The binder covers a lysine- and arginine-rich surface, made of loops and parts of helices, on a TrmH family RNA methyltransferase from Bacillota. It is a 70-residue minibinder with three helices.

Target sequence: MEKLKQYKKEFTYTYTLGPFPTFELINSRPELVDRVILSEKFNELDKIISILNENSIPFSFEPRTLDRIGNKKKIYVAGVLKKYDEKIKEGNHLVLDNISDMGNLGTIIRTMVAFGIKDLALIGNSCDIFNPKVIRGSMGALFKIRFEYFKTIEDYIKKFNNNKYAFILDEGSKNVLNTTIVKPYSLIFGNEGSGLGKEYYRNDIEKIIIEQSSEVDSLNLPIAIGIGIYTIKNKE

Starting binder sequence: MKRKLTKKEYEQAVETLIEDYIEMFKDHIEYYSGSDAEDNGDTPEDAVENAEFLVKLFKEGLKELKERLE

This is the structural model for those sequences.
């Protein structure tokens, strides 16, 4: 039987690394948990063992395994879970094109959950949402959303007929404060560096911006998403 | 208080620790020498950091065992 190793994209399973995402996994999706790996040095052993027993989740003390899978960091607890298929449902969506930074993706997932948006579409060469870096960056919020990959924005539009709003820093873009947002809506953001490509310049996609001083080029993507969502939620 | 180790128990524990870290360094080489590291967004700098992390853990393990020797 092979030992657990550092996460690889082709694995059929992934890890929660550290206590908070592991507790969130167990609370949100206990049926997905294959097992929990513990160190005797974990300071919440009584709490986690109680919860694991309540959910009939196997666990073992394997400090070397934790060192092997810890992704350059000392950890005292990890969850092991099977990857799962998810589809987004009808309703309001966040759409990310070519999101490449795993930390940003984690932060964005946490942000969308905080504002009650539960459906995430990932377009193109977006990074691996099951990477432990994304799960940890989301603080386990990944387990509270639905997500779905699409090769192209056209594939997404074929499946969902939402009112589409693309955040594009362009002279033709309308200030989000002056834009009537009609449900169900899709809020579309691009890559951290290159933004959104020409395929988003379409008559069925409204271009909007968050007004900002010209003394900076652009907002950091998670910040822009947070401001955009908050502004739209406060107009409802 | 942690139980002290006899000399024989200490020597066996050191051998096990060495074997564990040899395995971890082999896994490190396989991971960073192929496409897996790139797929996970790991850079050559991340490879150095992980190697330094494993060395640090090994040294800490040896120190802990030495403190338990009778």
């Amino acid at each position: 039987m092979e030992k657990l190793k550092q996460y690889k994209k082709e694995f059929t399973y992934t890890y929660t690394l550290g206590p908070f995402p592991t507790f969130e996994l167990i609370n949100s999706r206990p049926e997905l948990v294959d097992r929990v790996i513990l160190s005797e040095k974990f300071n919440e052993l009584d709490k986690i063992i109680s919860i694991l027993n309540e959910n009939s989740i196997p666990f073992s003390f394997e400090p070397r395994t934790l060192d092997r899978i810890g992704n350059k960091k000392k950890i005292y607890v990890a969850g092991v879970l099977k990857k799962y298929d998810e589809k987004i449902k009808e309703g309001n969506h966040l759409v990310l094109d070519n999101i490449s930074d795993m930390g940003n993706l984690g932060t964005i997932i946490r942000t969308m959950v905080a504002f009650g948006i539960k459906d995430l579409a990932l377009i193109g060469n977006s990074c691996d949402i099951f990477n432990p870096k994304v799960i940890r960056g989301s603080m386990g919020a990944l387990f509270k959303i639905r997500f779905e990959y699409f090769k192209t924005i056209e594939d997404y539009i074929k499946k969902f007929n939402n009112n589409k709003y693309a955040f594009i820093l362009d002279e033709g873009s309308k200030n989000v404060l002056n834009t009537t947002i009609v449900k169900p809506y899709s809020l579309i953001f691009g890559n951290e560096g290159s933004g959104l490509g020409k395929e988003y310049y379409r008559n069925d996609i409204e271009k909007i911006i968050i007004e900002q001083s010209s003394e900076v080029d652009s907002l950091n993507l998670p910040i822009a998403i947070g401001i955009g969502i908050y502004t739209i939620k406060n107009k409802e | 208080m942690k139980r002290k180790l006899t000399k024989k128990e200490y020597e066996q524990a050191v051998e096990t620790l060495i074997e564990d870290y040899i395995e971890m360094f082999k896994d490190h080489i396989e991971y960073y020498s192929g496409s897996d590291a790139e797929d996970n967004g790991d850079t050559p700098e991340d490879a150095v950091e992980n190697a330094e992390f494993l060395v640090k853990l090994f040294k800490e393990g040896l120190k802990e065992l030495k403190e338990r020797l009778e």

Every structure here is computed, and every verdict on binding is a prediction from the modeled interface, not a measurement. Each trial makes one substitution in the template, meaning the best design so far, and is compared with it.

Q: In helix 3, binder F53 rests against target K72, K73 and K74. What does F53L do?

A: It is predicted to diminish binding sharply, so the starting design remains the template. The variant cannot be placed reliably on the target. A broad aromatic ring probably covers the hydrocarbon stems of these lysines better than the smaller leucine can.

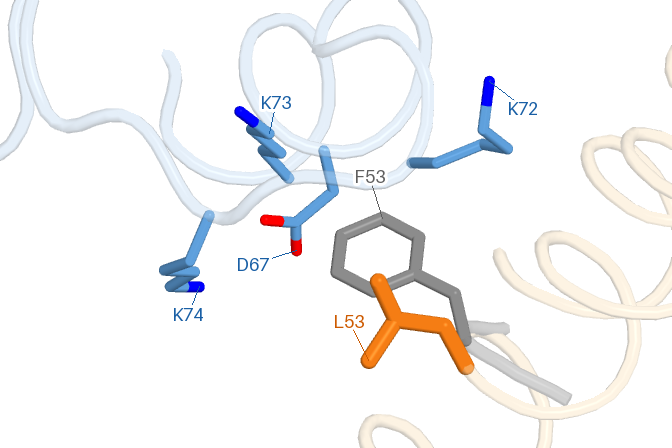
F53L, overlaid on the template's pose, with the old side chain in gray, the new one in orange and target D67, K72, K73 and K74 in blue. Dashes in these pictures mark polar contacts in a single prediction; only those that persist from model to model count as bonds in the text.

Q: Binder E23, in helix 1, has no stable contact with the target. How does E23D fare?

A: This substitution is predicted to boost binding, and it joins the template. D23 forms a salt bridge with target K3. Binder D27 also pairs with K3, and gives up its packing on target K5, which gains a salt bridge to binder E30. Binder D39 comes near the like-charged target E10. The shorter acid may help organize a network of charge pairs that outweighs this repulsion.

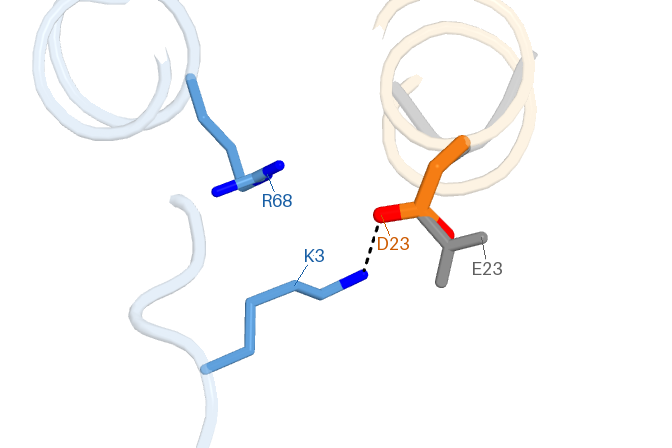
E23D, shown with target K3 and R68.

Q: Binder M24, also in helix 1, lies against target R64 and D67. What follows from M24Y?

A: The modeled binding is greatly diminished, and methionine stays. No dependable bound arrangement emerges. One plausible reason is that a large, rigid ring does not fit the space that flexible methionine occupies.

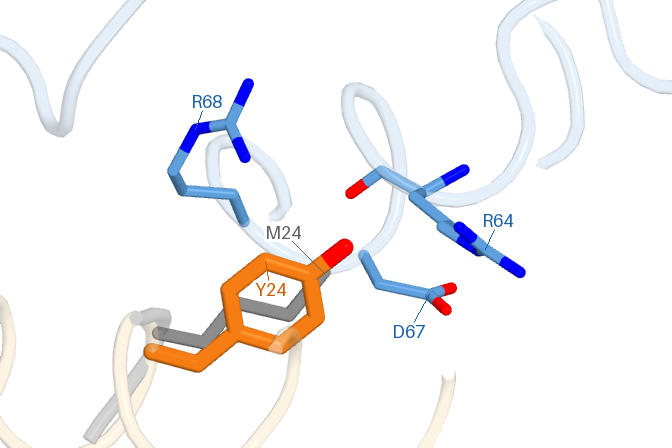
M24Y beside target R64, D67 and R68.

Q: From a binder loop, D42 hydrogen-bonds to target N71 and forms salt bridges with target K72 and K133. What is the effect of D42L?

A: Leucine is predicted to diminish binding severely, so the template keeps D42. The variant has no well-defined position on the target. Leucine's side chain offers neither charge nor hydrogen bonds, which likely leaves these polar target residues short of a partner.

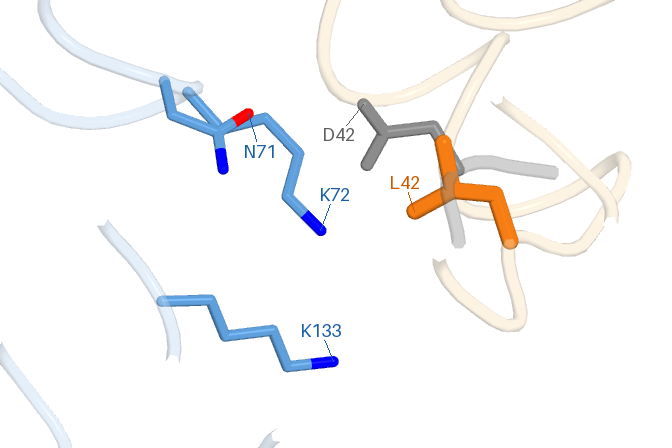
D42L with target N71, K72 and K133.

Q: Binder D20 makes a salt bridge from helix 1 to target R64. What happens with D20I?

A: Predicted binding falls steeply, and the substitution is set aside. The complex is too uncertain for new contacts to be read. Losing a negative charge beside arginine may be costly, as may introducing a branched, nonpolar group there.

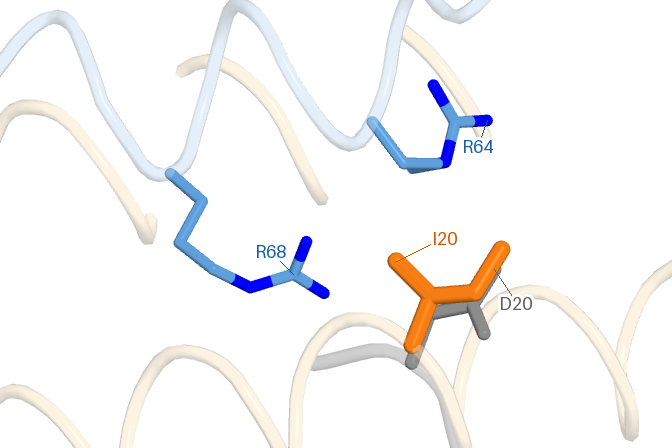
D20I, superimposed on the template's pose, near target R64 and R68.

Q: Binder M24 still sits against target R64 and D67. How does M24I compare?

A: Isoleucine is predicted to boost binding and is carried forward. I24 nestles against target R64 and R68. A compact hydrophobic side chain seems to suit the arginine stems better than long methionine or bulky tyrosine. Binder D20 loses its salt bridge to R64 in this variant, which suggests that the bridge alone does not explain the D20I result.

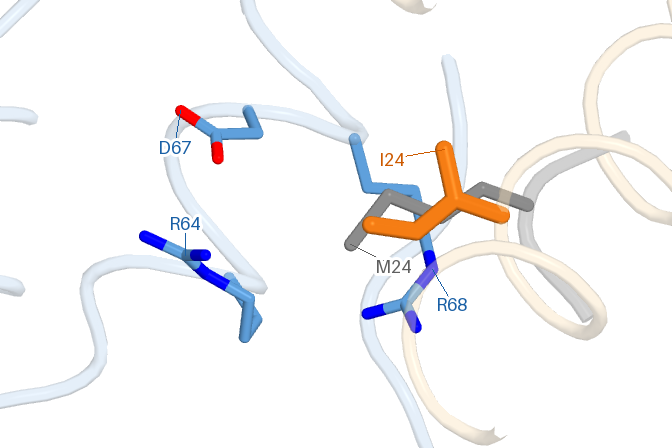
M24I alongside target R64, D67 and R68.

Q: Binder Y32, in helix 1, shares a hydrogen bond with target N71. What does Y32R bring?

A: The change is predicted to diminish binding, and tyrosine is retained. R32 finds no lasting partner on the target, and binder N50 stops packing against N71. Tyrosine may support the local fit, while an added positive charge is probably unwelcome near so basic a surface.

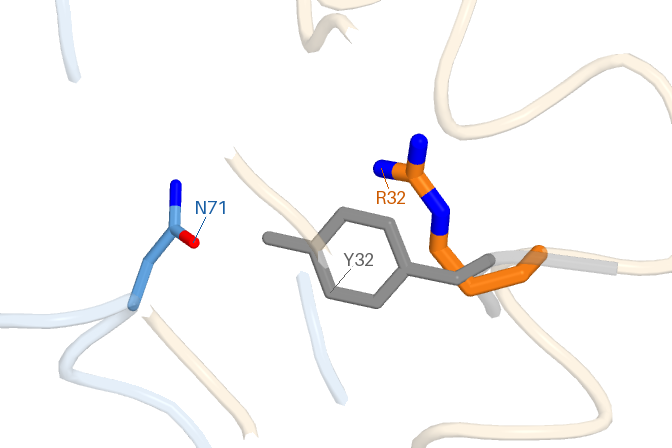
Y32R and target N71.

Q: The neighboring binder residue, Y31, leans on target Q6. What comes of Y31H?

A: Predicted binding is essentially unchanged, and the template keeps Y31. H31 meets Q6 as tyrosine does, so a smaller flat ring appears sufficient for this contact.

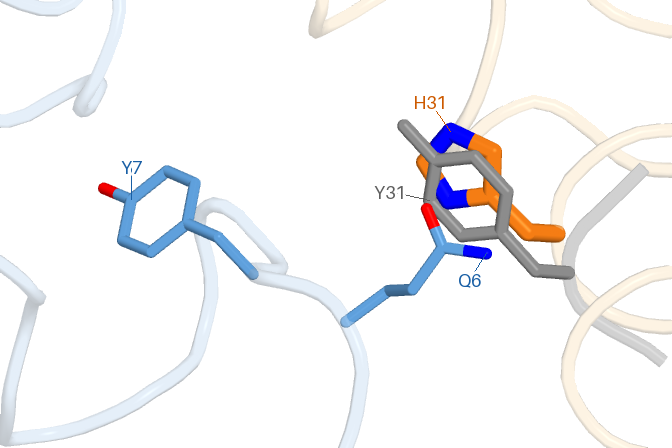
Y31H next to target Q6 and Y7.

Q: In helix 1, binder D27 forms salt bridges with target K3 and R68 and also packs against R68. How does D27E affect the design?

A: Although it preserves the charge, it is predicted to diminish binding greatly, and D27 stays. E27 only grazes target K5 and R68, and the salt bridge from binder E30 to K5 disappears. The extra methylene group probably carries the carboxylate out of line with its partners.

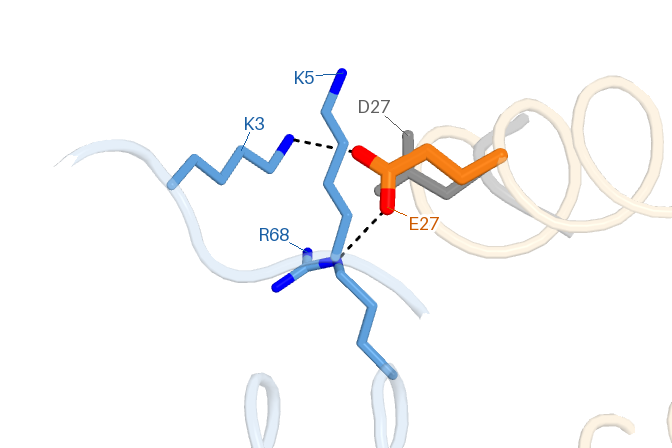
D27E with target K3, K5 and R68.

Q: Binder E49, in helix 3, lies along target K72 and pairs with its charge. What is the result of E49Q?

A: A large drop in binding is predicted, leaving the template as it is. No trustworthy placement is found for the variant. Glutamine is nearly the same size as glutamate but neutral, which points to the charge as the important feature.

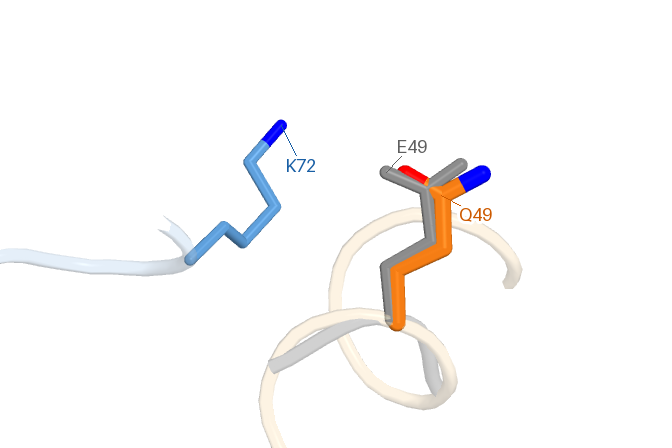
E49Q, laid over the template's pose, beside target K72.

Q: Binder Y21, in helix 1, presses on target R64 and hydrogen-bonds to target D67. How does Y21Q turn out?

A: Glutamine is predicted to diminish binding markedly, so Y21 remains. How this variant would sit on the target is unresolved. Glutamine can form hydrogen bonds, but it likely lacks the reach and flat surface that let tyrosine serve both partners at once.

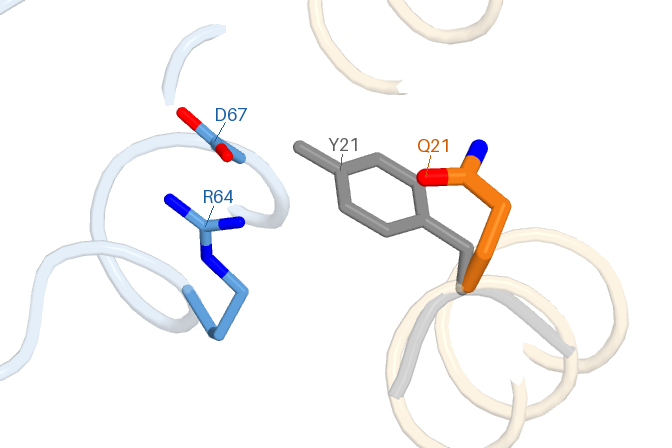
Y21Q, overlaid on the template's pose, with target R64 and D67.

Q: Binder G41, in a loop, only brushes target K133. What does G41Q do?

A: The substitution is predicted to boost binding, and the variant becomes the template. Q41 hydrogen-bonds to the backbone of target S100 and rests on target M102, while its own backbone hydrogen-bonds to K133. The gain plausibly comes from reaching a target loop that glycine, with no side chain, leaves unused.

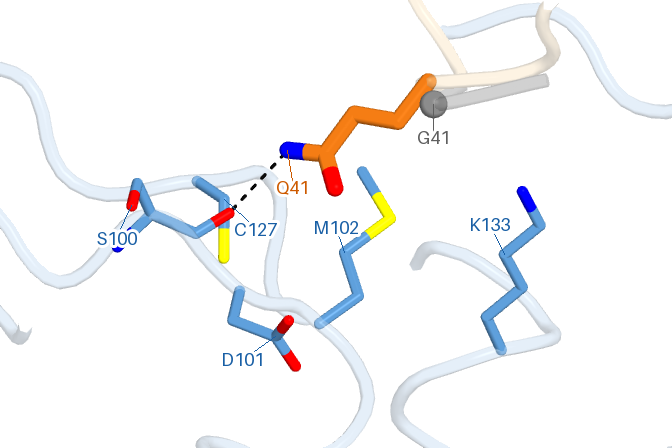
G41Q among target S100, D101, M102, C127 and K133.

Q: Binder D23 now has salt bridges to target K3 and R68. What happens when D23E restores the starting residue?

A: Going back is predicted to diminish binding, so D23 is kept. E23 makes only glancing contact with K3 and holds neither bridge. This agrees with the E23D trial and suggests that the shorter acid places its charge better here.

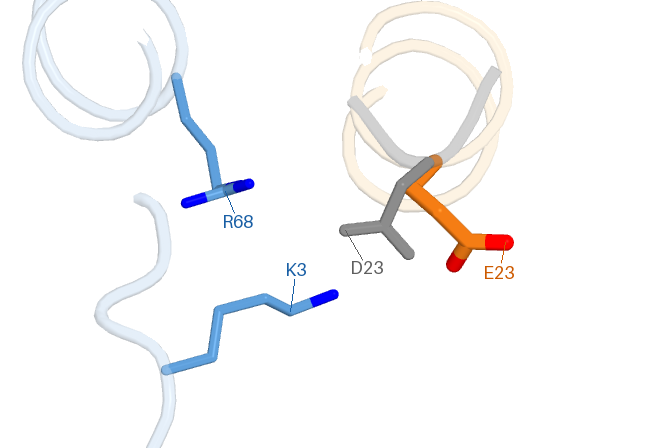
D23E near target K3 and R68.

Q: Toward the end of helix 3, binder E64 forms a salt bridge with target K41. How does E64A fare?

A: Binding is heavily diminished in the prediction, and the template retains E64. The variant settles into no convincing complex. Alanine cannot pair with lysine, so it may release an anchor for this end of the helix.

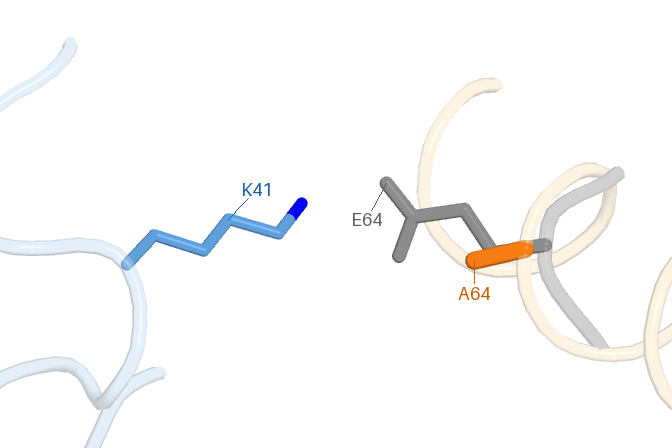
E64A, superimposed on the template's pose, with target K41.

Q: Binder E49 still meets target K72 through both packing and a salt bridge. What is the effect of E49W?

A: Tryptophan is predicted to diminish binding drastically and is not adopted. The variant's position on the target is uncertain. Bulk may contribute, but since the similarly sized glutamine also does far worse than glutamate, the missing charge is the simplest shared explanation.

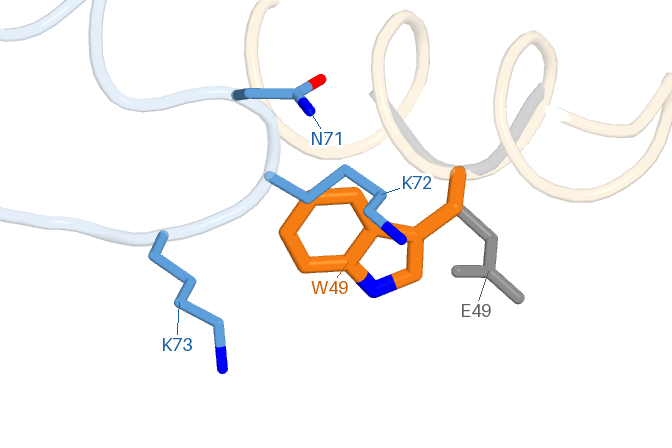
E49W, laid over the template's pose, with target N71, K72 and K73.

The best design overall carries E23D, M24I and G41Q. Together they are predicted to boost binding greatly over the start, and the interface is modeled with confidence.

Final binder sequence: MKRKLTKKEYEQAVETLIEDYIDIFKDHIEYYSGSDAEDNQDTPEDAVENAEFLVKLFKEGLKELKERLE

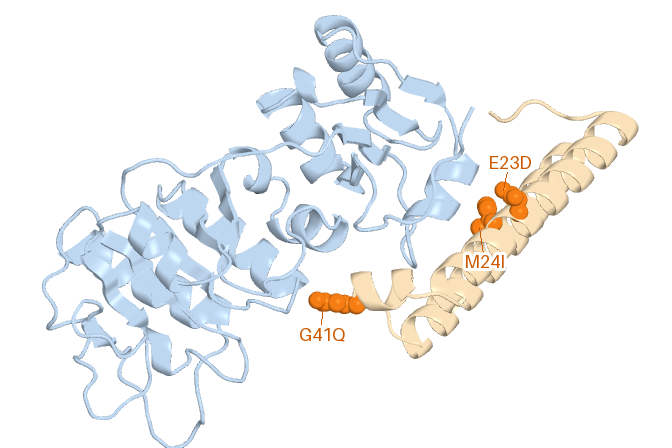
The whole final complex, with the target in pale blue, the binder in pale orange and the side chains changed by E23D, M24I and G41Q as orange spheres.

The predictions favor a binder that meets this basic surface with carefully placed acids. Aspartate is preferred to glutamate at binder positions 23 and 27, facing target K3 and R68. Acids are also favored at binder D42 near target N71 and K133, at binder E49 against target K72, and at binder E64 opposite target K41. Aspartate at binder position 20 does far better than isoleucine, although in the final design it packs against target R64 without a salt bridge.

Among these charges, the predictions favor side chains shaped to lie on arginine and lysine stems: tyrosine at binder position 21 and compact isoleucine at 24 around target R64, and phenylalanine at binder position 53 across target K72 to K74. Tyrosine at binder position 32 and glutamine at 41 supply hydrogen bonds to target loops, while position 31 accepts either tyrosine or histidine. The changes to avoid are neutral replacements for the acids above, longer acids at 23 or 27, a bulky ring at 24, loss of the rings at 21 or 53, and arginine at 32.